# Nanobody variants against an HTH marR-type domain-containing protein

Target, an HTH marR-type domain-containing protein: MSAPDAPATLAVESAPEADSTPDVETAIGDLQTHLNLIFARTRTLWRESAARIAPDLQVGGYKLLTFIERAGTASAHELAERFEMDKSVISRQVRMLEELGLLESRPDERDGRLRVLSATPTAREALSELRRDHSVRLHTVMAELSPEEIRAASKVFRLLSEV

Starting nanobody, numbered sequentially along the chain: EVQLVESGGGVVQPGGSLRLSCAASGSGISIGNMYWYRQAAGIERELIATILSSGATAYVDSVKGRFTISRDNSENTMYLQMNSLRAEDTGLYYCAAWIRRDSSERTYWGQGTLVTVSS

Computed backbone of the complex, before any changes:
């Protein structure tokens, strides 16, 4: 058992020479360690990704922008629900994104009193470039793996997403 | 060492023009997106123009139609052509760029070049 954080010691009795239980516990421990490292790396990746789009862009604004871009359009109400934020926080983030030239608003076609948000063409292109770069990096790392290994990893992530 | 160096600032009359340059130097660097910021006395610097590595551009409303950002990837240099200058354009102009070297990437900033628009 290994943990990169504060150590927690579990007493694990050696199983009799059965080749499944101790090996499985060790493998799960290794998986858990690497998951923790991935979470830390993901936080760093988000900060780097935001700064690459614009130097003043924070992770919170980056997440909003990415969601709007993938959705096509969004309303402030949808953002408040999605991100569990009150509308004043959303309005401040939206204003910041507009000032950075990353987001625009327009009247709703059906009801001109409502505002719809969308990513600007420059933001869409910047996000597309970022996704391409991330994809290239991922494929480079995966080049060392067989298709069977990649499929096994995919299964692990799918099962974990269901808990 | 990675450095960004601005040049081309100076004093001009209203309606005049200036061309700013921002050159990136350093061995083994790859330049991503590049930006111009402006800072008037007593206020926070503001983003005014962006150019992506692809060449796509964006501007804030106050400079659209008057300023043009461009880049020369072979020289690792960005430019800002400023036309129809106004007193409100007076300030310190900074370049910024996302730069990769080795396993490291981050935003680098220049020292700034002063633009004064006065009669």
């Amino acid at each position: 058992m290994s943990a990169p954080d504060a150590p927690a010691t579990l007493a694990v009795e050696s199983a009799p020479e059965a080749d499944s239980t101790p090996d499985v516990e060790t493998a799960i421990g290794d998986l858990q360690t690497h998951l923790n490292l991935i979470f830390a790396r993901t936080r760093t990746l988000w900060r780097e990704s935001a700064a690459r789009i614009a130097p003043d862009l924070q992770v919170g604004g980056y997440k909003l922008l990415t969601f709007i871009e993938r959705a096509g359009t969004a309303s402030a109400h949808e953002l408040a629900e999605r991100f569990e934020m009150d509308k004043s926080v959303i309005s401040r983030q939206v204003r910041m994104l507009e000032e950075l030239g990353l987001l625009e608003s327009r009247p709703d076609e059906r009801d001109g009193r409502l505002r719809v948000l969308s990513a600007t063409p420059t933001a869409r292109e910047a996000l597309s470039e970022l996704r391409r770069d991330h994809s290239v990096r991922l494929h480079t790392v995966m080049a060392e793996l067989s298709p069977e290994e990649i499929r096994a990893a995919s299964k692990v992530f799918r099962l974990l997403s269901e808990v | 060492e990675v450095q960004l160096v601005e040049s081309g600032g100076g004093v001009v009359q209203p309606g005049g023009s200036l061309r700013l340059s921002c050159a990136a130097s350093g061995s083994g660097i790859s330049i991503g997106n590049m930006y111009w910021y402006r800072q008037a006395a007593g206020i926070e610097r503001e983003l005014i123009a962006t150019i992506l590595s692809s060449g796509a551009t964006a501007y804030v409303d106050s400079v659209k139609g008057r300023f043009t950002i461009s880049r020369d990837n072979s020289e690792n240099t960005m430019y800002l052509q400023m036309n129809s200058l106004r007193a409100e354009d007076t300030g310190l102009y900074y370049c910024a760029a996302w730069i990769r070297r080795d396993s490291s990437e981050r935003t680098y900033w220049g020292q700034g070049t002063l633009v004064t628009v006065s009669s």

The structures and binding effects described here all come from computation, and none has been measured.

1. S54N, applied to the starting nanobody, yields a looser predicted binder. Ser54 in CDR2 hydrogen-bonds to the target's Glu125 and Glu129, and with asparagine there the mutant cannot be placed reliably on the target. The longer amide may fit poorly where a small hydroxyl sits against these carboxylates. The start remains the running best.

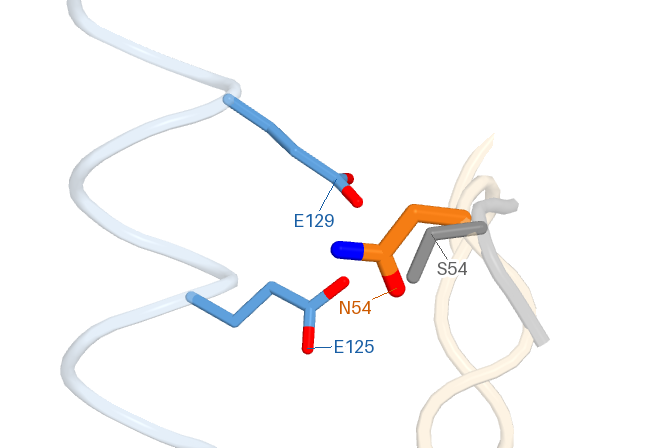
S54N laid onto the earlier design's pose, with the old side chain gray, the new one orange, and target Glu125 and Glu129 blue. The close-ups each come from a single predicted structure, whose polar contacts are dashed; only those that persist from model to model count as bonds in the text.

2. Given Y35F, the mutant is expected to surpass the running best in binding by a wide margin. Tyr35 in CDR1 hydrogen-bonds to the backbone of target Arg52 and rests against Ala54 and Pro55. Phenylalanine gives up that bond, keeps the packing and also reaches target Ile53. Probably the hydroxyl costs more to bury than its bond repays, and the bare ring settles better on this nonpolar patch. Y35F is carried forward.

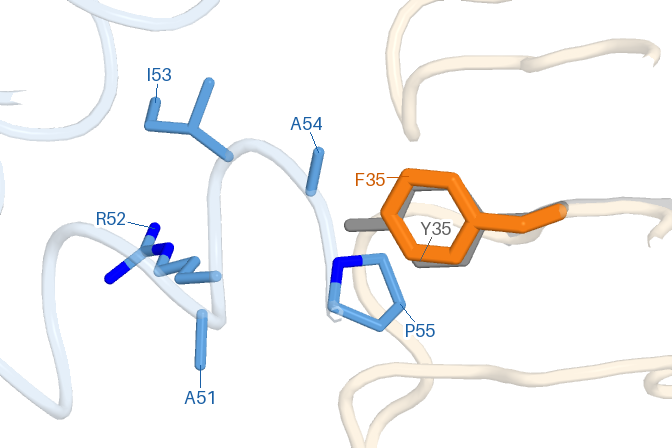
Y35F beside target Ala51, Arg52, Ile53, Ala54 and Pro55.

3. The E105W mutant, set against the running best, is predicted to be a much weaker binder. Glu105 in CDR3 forms a salt bridge with target Arg137, although it also lies near the like charge of target Glu48. Tryptophan removes the charge and adds a bulky ring, and no dependable binding geometry emerges. The salt bridge may be worth more than the repulsion costs, or the indole may simply not fit. Glu105 stays.

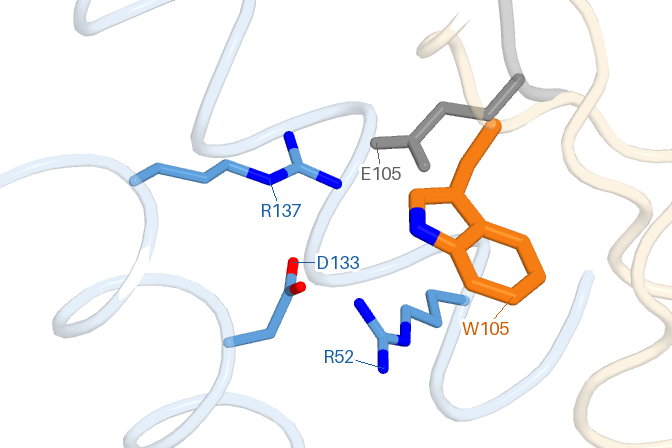
E105W laid onto the earlier design's pose, with target Arg52, Asp133 and Arg137.

4. The computed effect of R106G on binding is favorable. Neither arginine nor glycine at this CDR3 position makes a lasting contact with the target, so the contacts do not explain the gain. Glycine might let the loop adopt a shape that suits its neighbors Glu105 and Thr107, but that is conjecture. R106G joins Y35F in the running best.

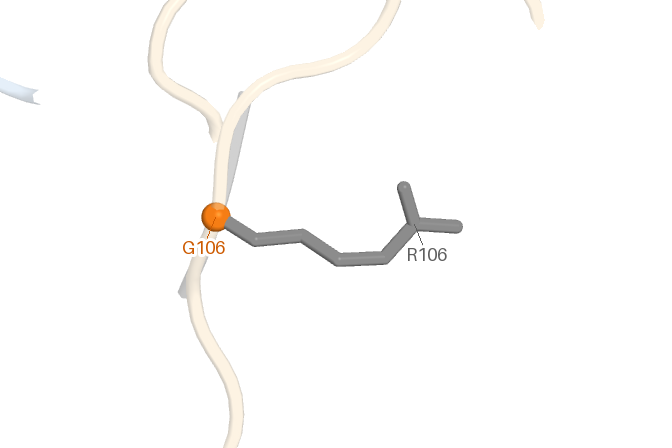
R106G, with no target residue near enough to be drawn.

5. For L52P, predicted binding is much lower. Leu52 in CDR2 lies against target Thr122, Glu125 and Ala126, whereas proline reaches only Thr122. Elsewhere, binder Asn33 gains a hydrogen bond to the backbone of target Ile53, and binder Glu105 comes close to the like-charged target Asp133. Reduced cover of the target helix is a likely cause, and proline may also strain the CDR2 backbone. The swap is dropped.

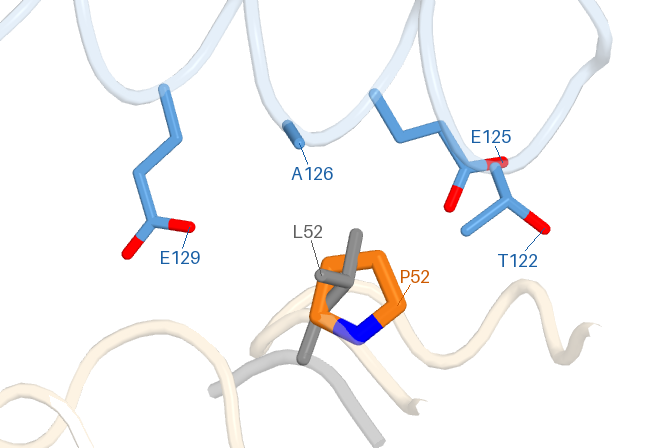
L52P beside target Thr122, Glu125, Ala126 and Glu129.

6. Here the swap is S54D, and modelled binding is greatly diminished by it. In the running best, binder Ser54 hydrogen-bonds to target Glu125, while the aspartate mutant finds no convincing placement. A carboxylate facing Glu125 should be repelled, which could explain why aspartate fares so badly when the similarly sized but neutral asparagine carries a smaller penalty. Ser54 is kept.

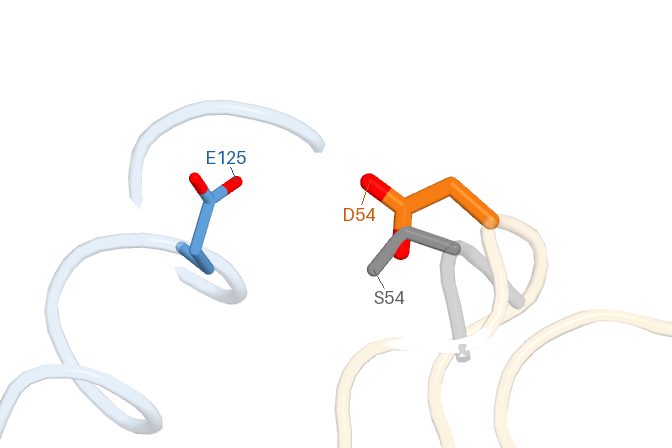
S54D beside target Glu125.

7. T107F, applied to the running best, yields a far looser binder in the prediction. Thr107 in CDR3 sits against target Pro55, which the binder's Phe35, Tyr37 and Trp109 also touch. With phenylalanine, the arrangement of the complex becomes uncertain. There is probably no room for another ring around this proline, and Thr107 stays.

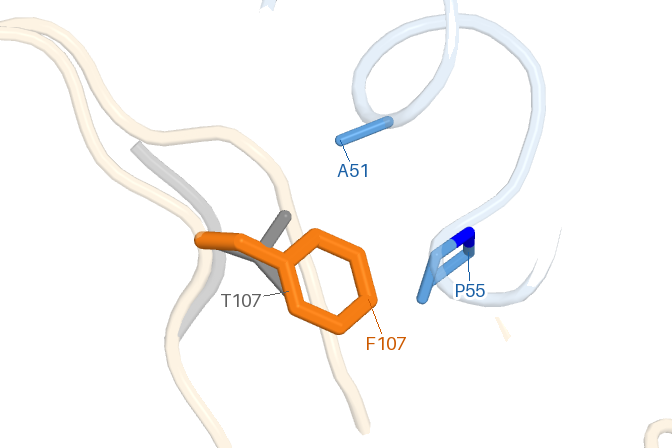
T107F laid onto the earlier design's pose, with target Ala51 and Pro55.

8. Given A56Q, the mutant is expected to bind about as well as the running best. Ala56 in CDR2 only grazes target Thr122 and Glu125, while glutamine extends to hydrogen-bond with the backbone of target Pro121. Binder Arg45 also gains a salt bridge with target Asp56, but binder Ser54 loses its bond to Glu125. The gains and the loss may cancel, and the swap is not retained.

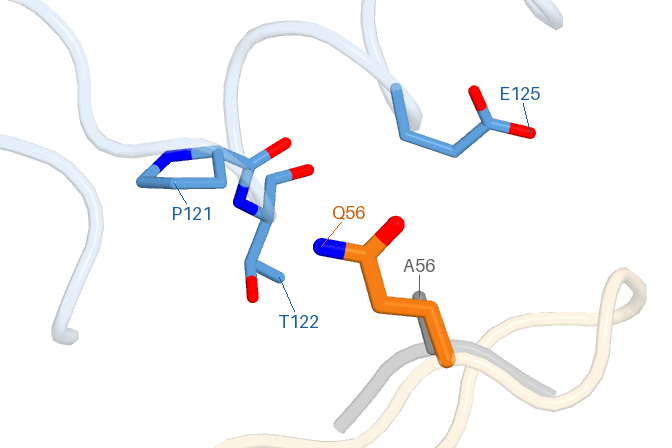
A56Q beside target Pro121, Thr122 and Glu125.

9. Set against the running best, the L52Y mutant is a stronger predicted binder. Tyrosine keeps leucine's contact with target Thr122, leaves Glu125 and Ala126, and instead lies against Leu102 and hydrogen-bonds to the backbone of Leu100. The surrounding contacts shift too. Binder Asn33 gains a bond to the target's Ile53 backbone, and binder Ala56 and Ala58 settle on target Thr122 and Leu100, respectively. In exchange, binder Phe35 leaves Ile53, and binder Ser54 and Thr57 lose their bonds to Glu125 and Thr122. The long ring and its polar tip seem to draw CDR2 toward the target's leucine patch, a net gain. L52Y is carried forward.

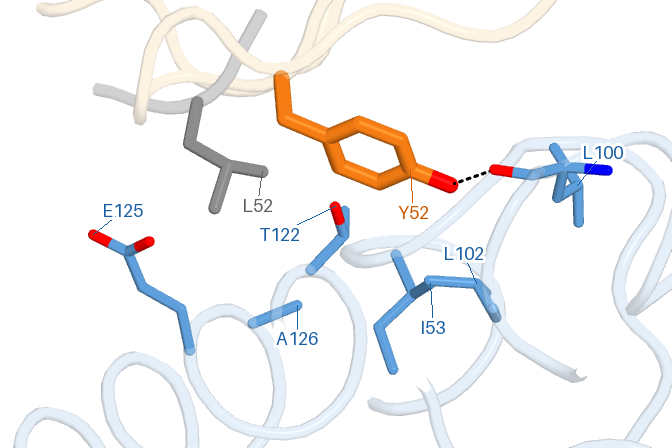
L52Y among target Ile53, Leu100, Leu102, Thr122, Glu125 and Ala126.

10. The predicted effect of S53R on binding is essentially nil. Ser53 in CDR2 hydrogen-bonds to target Glu129. Arginine could in principle pair with that carboxylate, but here it only brushes it. Either the serine bond contributes little or a loose charge attraction makes up for it. The running best keeps Ser53.

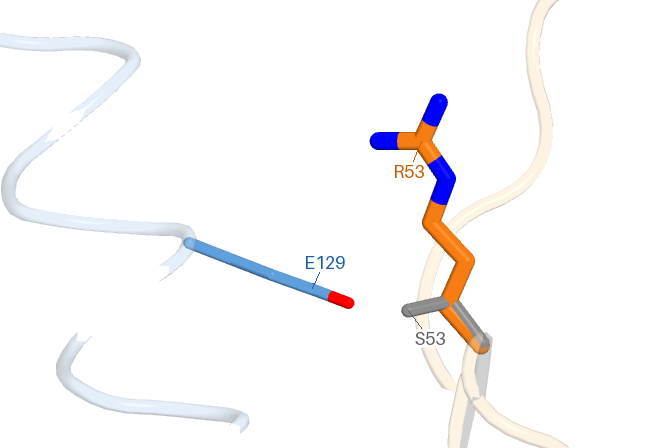
S53R beside target Glu129.

11. For W98Y, computed binding holds about steady. Trp98 in CDR3 leans on target Ala51 and Arg52, and tyrosine covers the same residues. An aromatic face appears to be enough on this stretch of helix, with no special need for the indole. Trp98 remains.

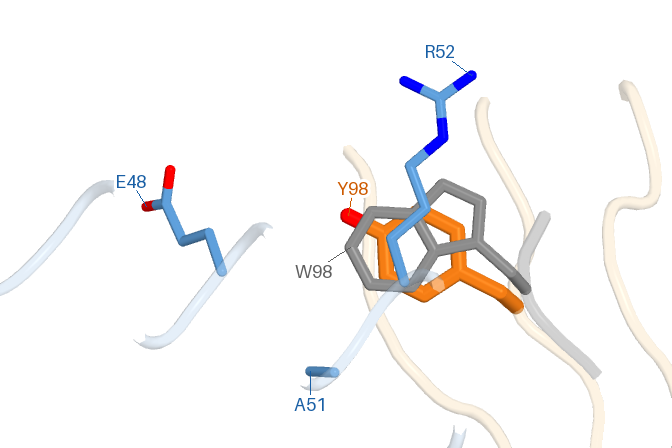
W98Y beside target Glu48, Ala51 and Arg52.

12. With A58H, modelled binding is largely unaffected. Ala58 in CDR2 touches target Leu100. Histidine spreads over target Glu99, Leu100 and Gly101 and hydrogen-bonds to the backbone of target Glu98, while the binder's framework Tyr37 loses its packing against target Pro55. That loss may offset the broader contact. The swap is not taken up.

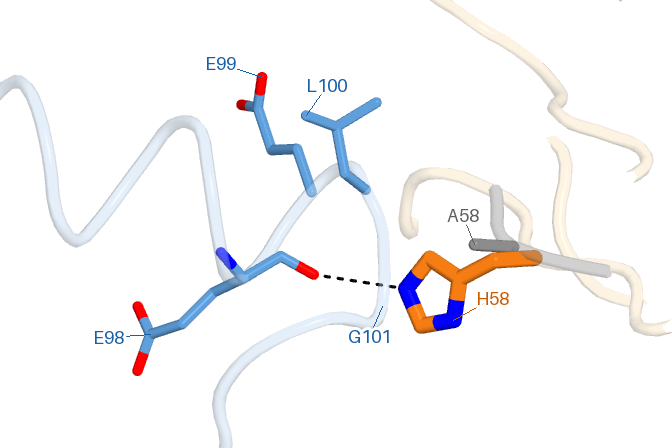
A58H beside target Glu98, Glu99, Leu100 and Gly101.

13. A58N yields a binder predicted to be roughly equivalent to the running best. Asparagine retains alanine's contact with target Leu100, adds Gly101 and hydrogen-bonds to the backbone of Glu99. As with histidine, extra contact brings no clear benefit, perhaps because polar bonds here merely replace those made with water. Ala58 stays.

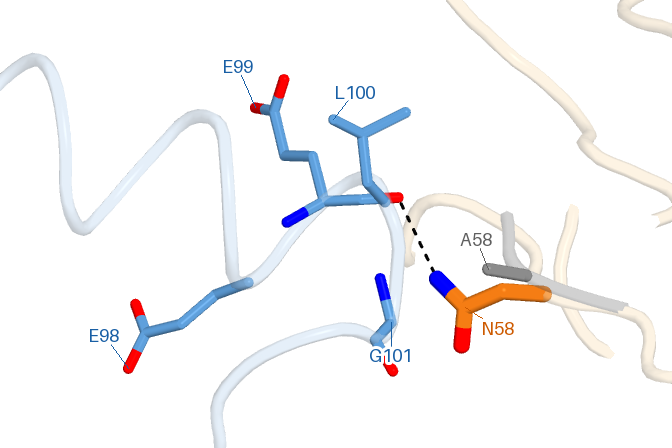
A58N beside target Glu98, Glu99, Leu100 and Gly101.

14. Given Y52G, the mutant is expected to fall far short of the running best in binding. Glycine loses tyrosine's bond to target Leu100 and its packing against Leu102 and Thr122, leaving only glancing contact with Thr122 and Glu125. Binder Ala56 and Ala58 lose their packing as well, and binder Asn33 loses its bond to target Arg52. New hydrogen bonds from binder Ser53 and Ser54 to Glu125 do not compensate. Together with proline, this suggests that position 52 needs a large side chain to seat CDR2. Tyr52 is kept.

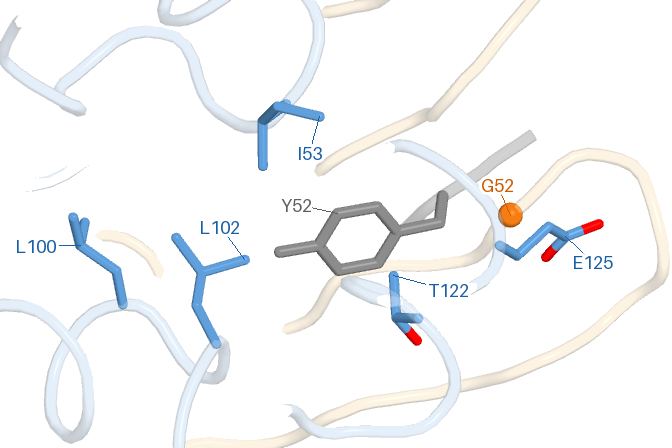
Y52G among target Ile53, Leu100, Leu102, Thr122 and Glu125.

15. The M34A mutant, compared with the running best, is predicted to be about an equal binder. Residue 34 lies in CDR1 between the contacting Asn33 and Phe35, but neither methionine nor alanine engages the target consistently. This side chain usually points into the nanobody core, so the result says little about what the swap might cost in folding stability. Met34 stays.

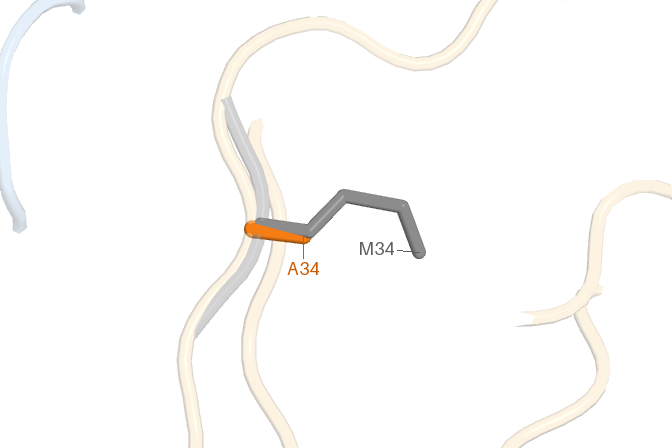
M34A, with no target residue close enough to show.

16. The computed effect of N33F on binding is unfavorable. Asn33 in CDR1 hydrogen-bonds to the backbone of target Arg52 and Ile53, at the end of a helix. Phenylalanine trades those bonds for packing against target Ile53, Ala126, Glu129 and Leu130. Binder Phe35 also regains Ile53, and binder Glu105 moves near the like charge of target Glu48. The added packing apparently fails to repay leaving that backbone without its polar partner. The swap is dropped.

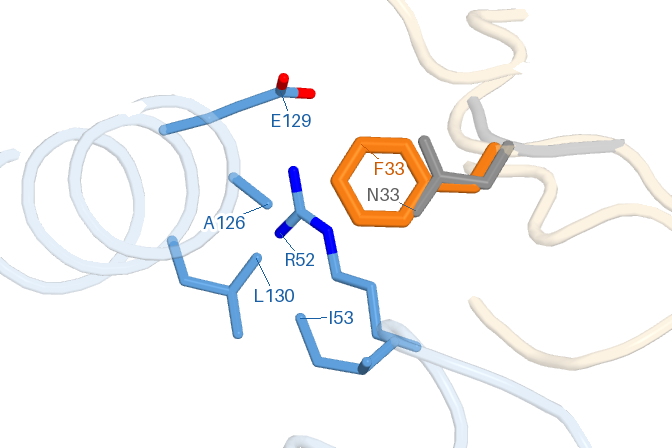
N33F among target Arg52, Ile53, Ala126, Glu129 and Leu130.

17. Here the swap is W98E, and predicted binding is sharply diminished. The tryptophan ring that lies against target Ala51 and Arg52 is gone, and the mutant has no trustworthy position on the target. Since tyrosine is tolerated, the likely problem is replacing an aromatic surface with a charge, possibly worsened by repulsion from nearby target Glu48. Trp98 is retained.

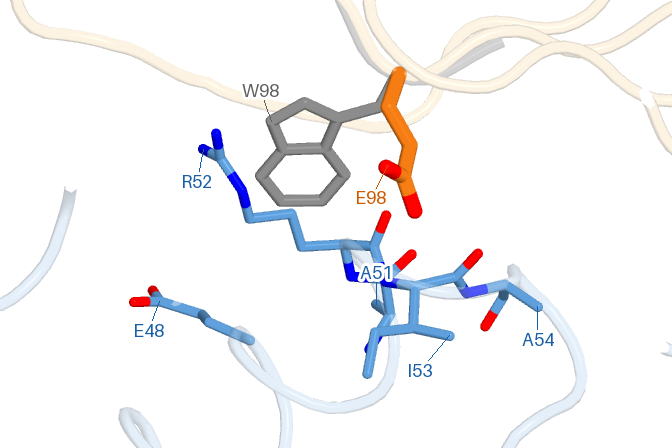
W98E laid onto the earlier design's pose, with target Glu48, Ala51, Arg52, Ile53 and Ala54.

The best design of the series carries Y35F, L52Y and R106G. It is predicted to bind far better than the start, and its interface is modelled with confidence.

Its sequence: EVQLVESGGGVVQPGGSLRLSCAASGSGISIGNMFWYRQAAGIERELIATIYSSGATAYVDSVKGRFTISRDNSENTMYLQMNSLRAEDTGLYYCAAWIRRDSSEGTYWGQGTLVTVSS

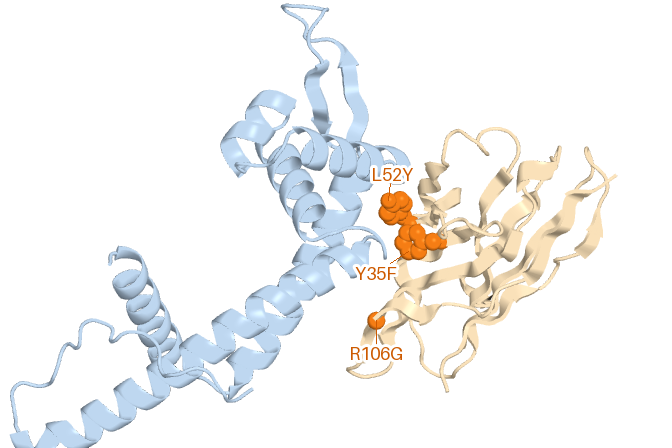
The whole final complex, with the target pale blue, the binder pale orange, and the side chains that differ from the start as orange spheres.

The predictions favor a binder that surrounds the target's Ala54 to Asp56 loop with aromatic side chains. Phe35 suits this patch much better than tyrosine, and the framework residues Tyr37 and Trp109, though not varied, also lie against target Pro55. Beside them, binder position 107 does far better as a compact threonine than as phenylalanine. On the adjoining helix, the predictions favor an aromatic ring at binder position 98, either tryptophan or tyrosine, and an asparagine at 33 to bond with the target's backbone. Binder Glu105 pairs with target Arg137, and glycine is preferred to arginine at 106 for reasons the contacts do not show.

In CDR2, the predictions favor a large side chain at 52. Tyrosine is the best of those tried, spanning target Leu102 and Thr122 and bonding to the Leu100 backbone. Binder position 54 does best as a small, neutral serine next to target Glu125, while the larger polar residues tried at 53, 56 and 58 bring no clear gain. The changes to avoid in the binder are acidic residues at 54 or 98, asparagine at 54, glycine or proline at 52, and bulky rings at 33, 105 or 107.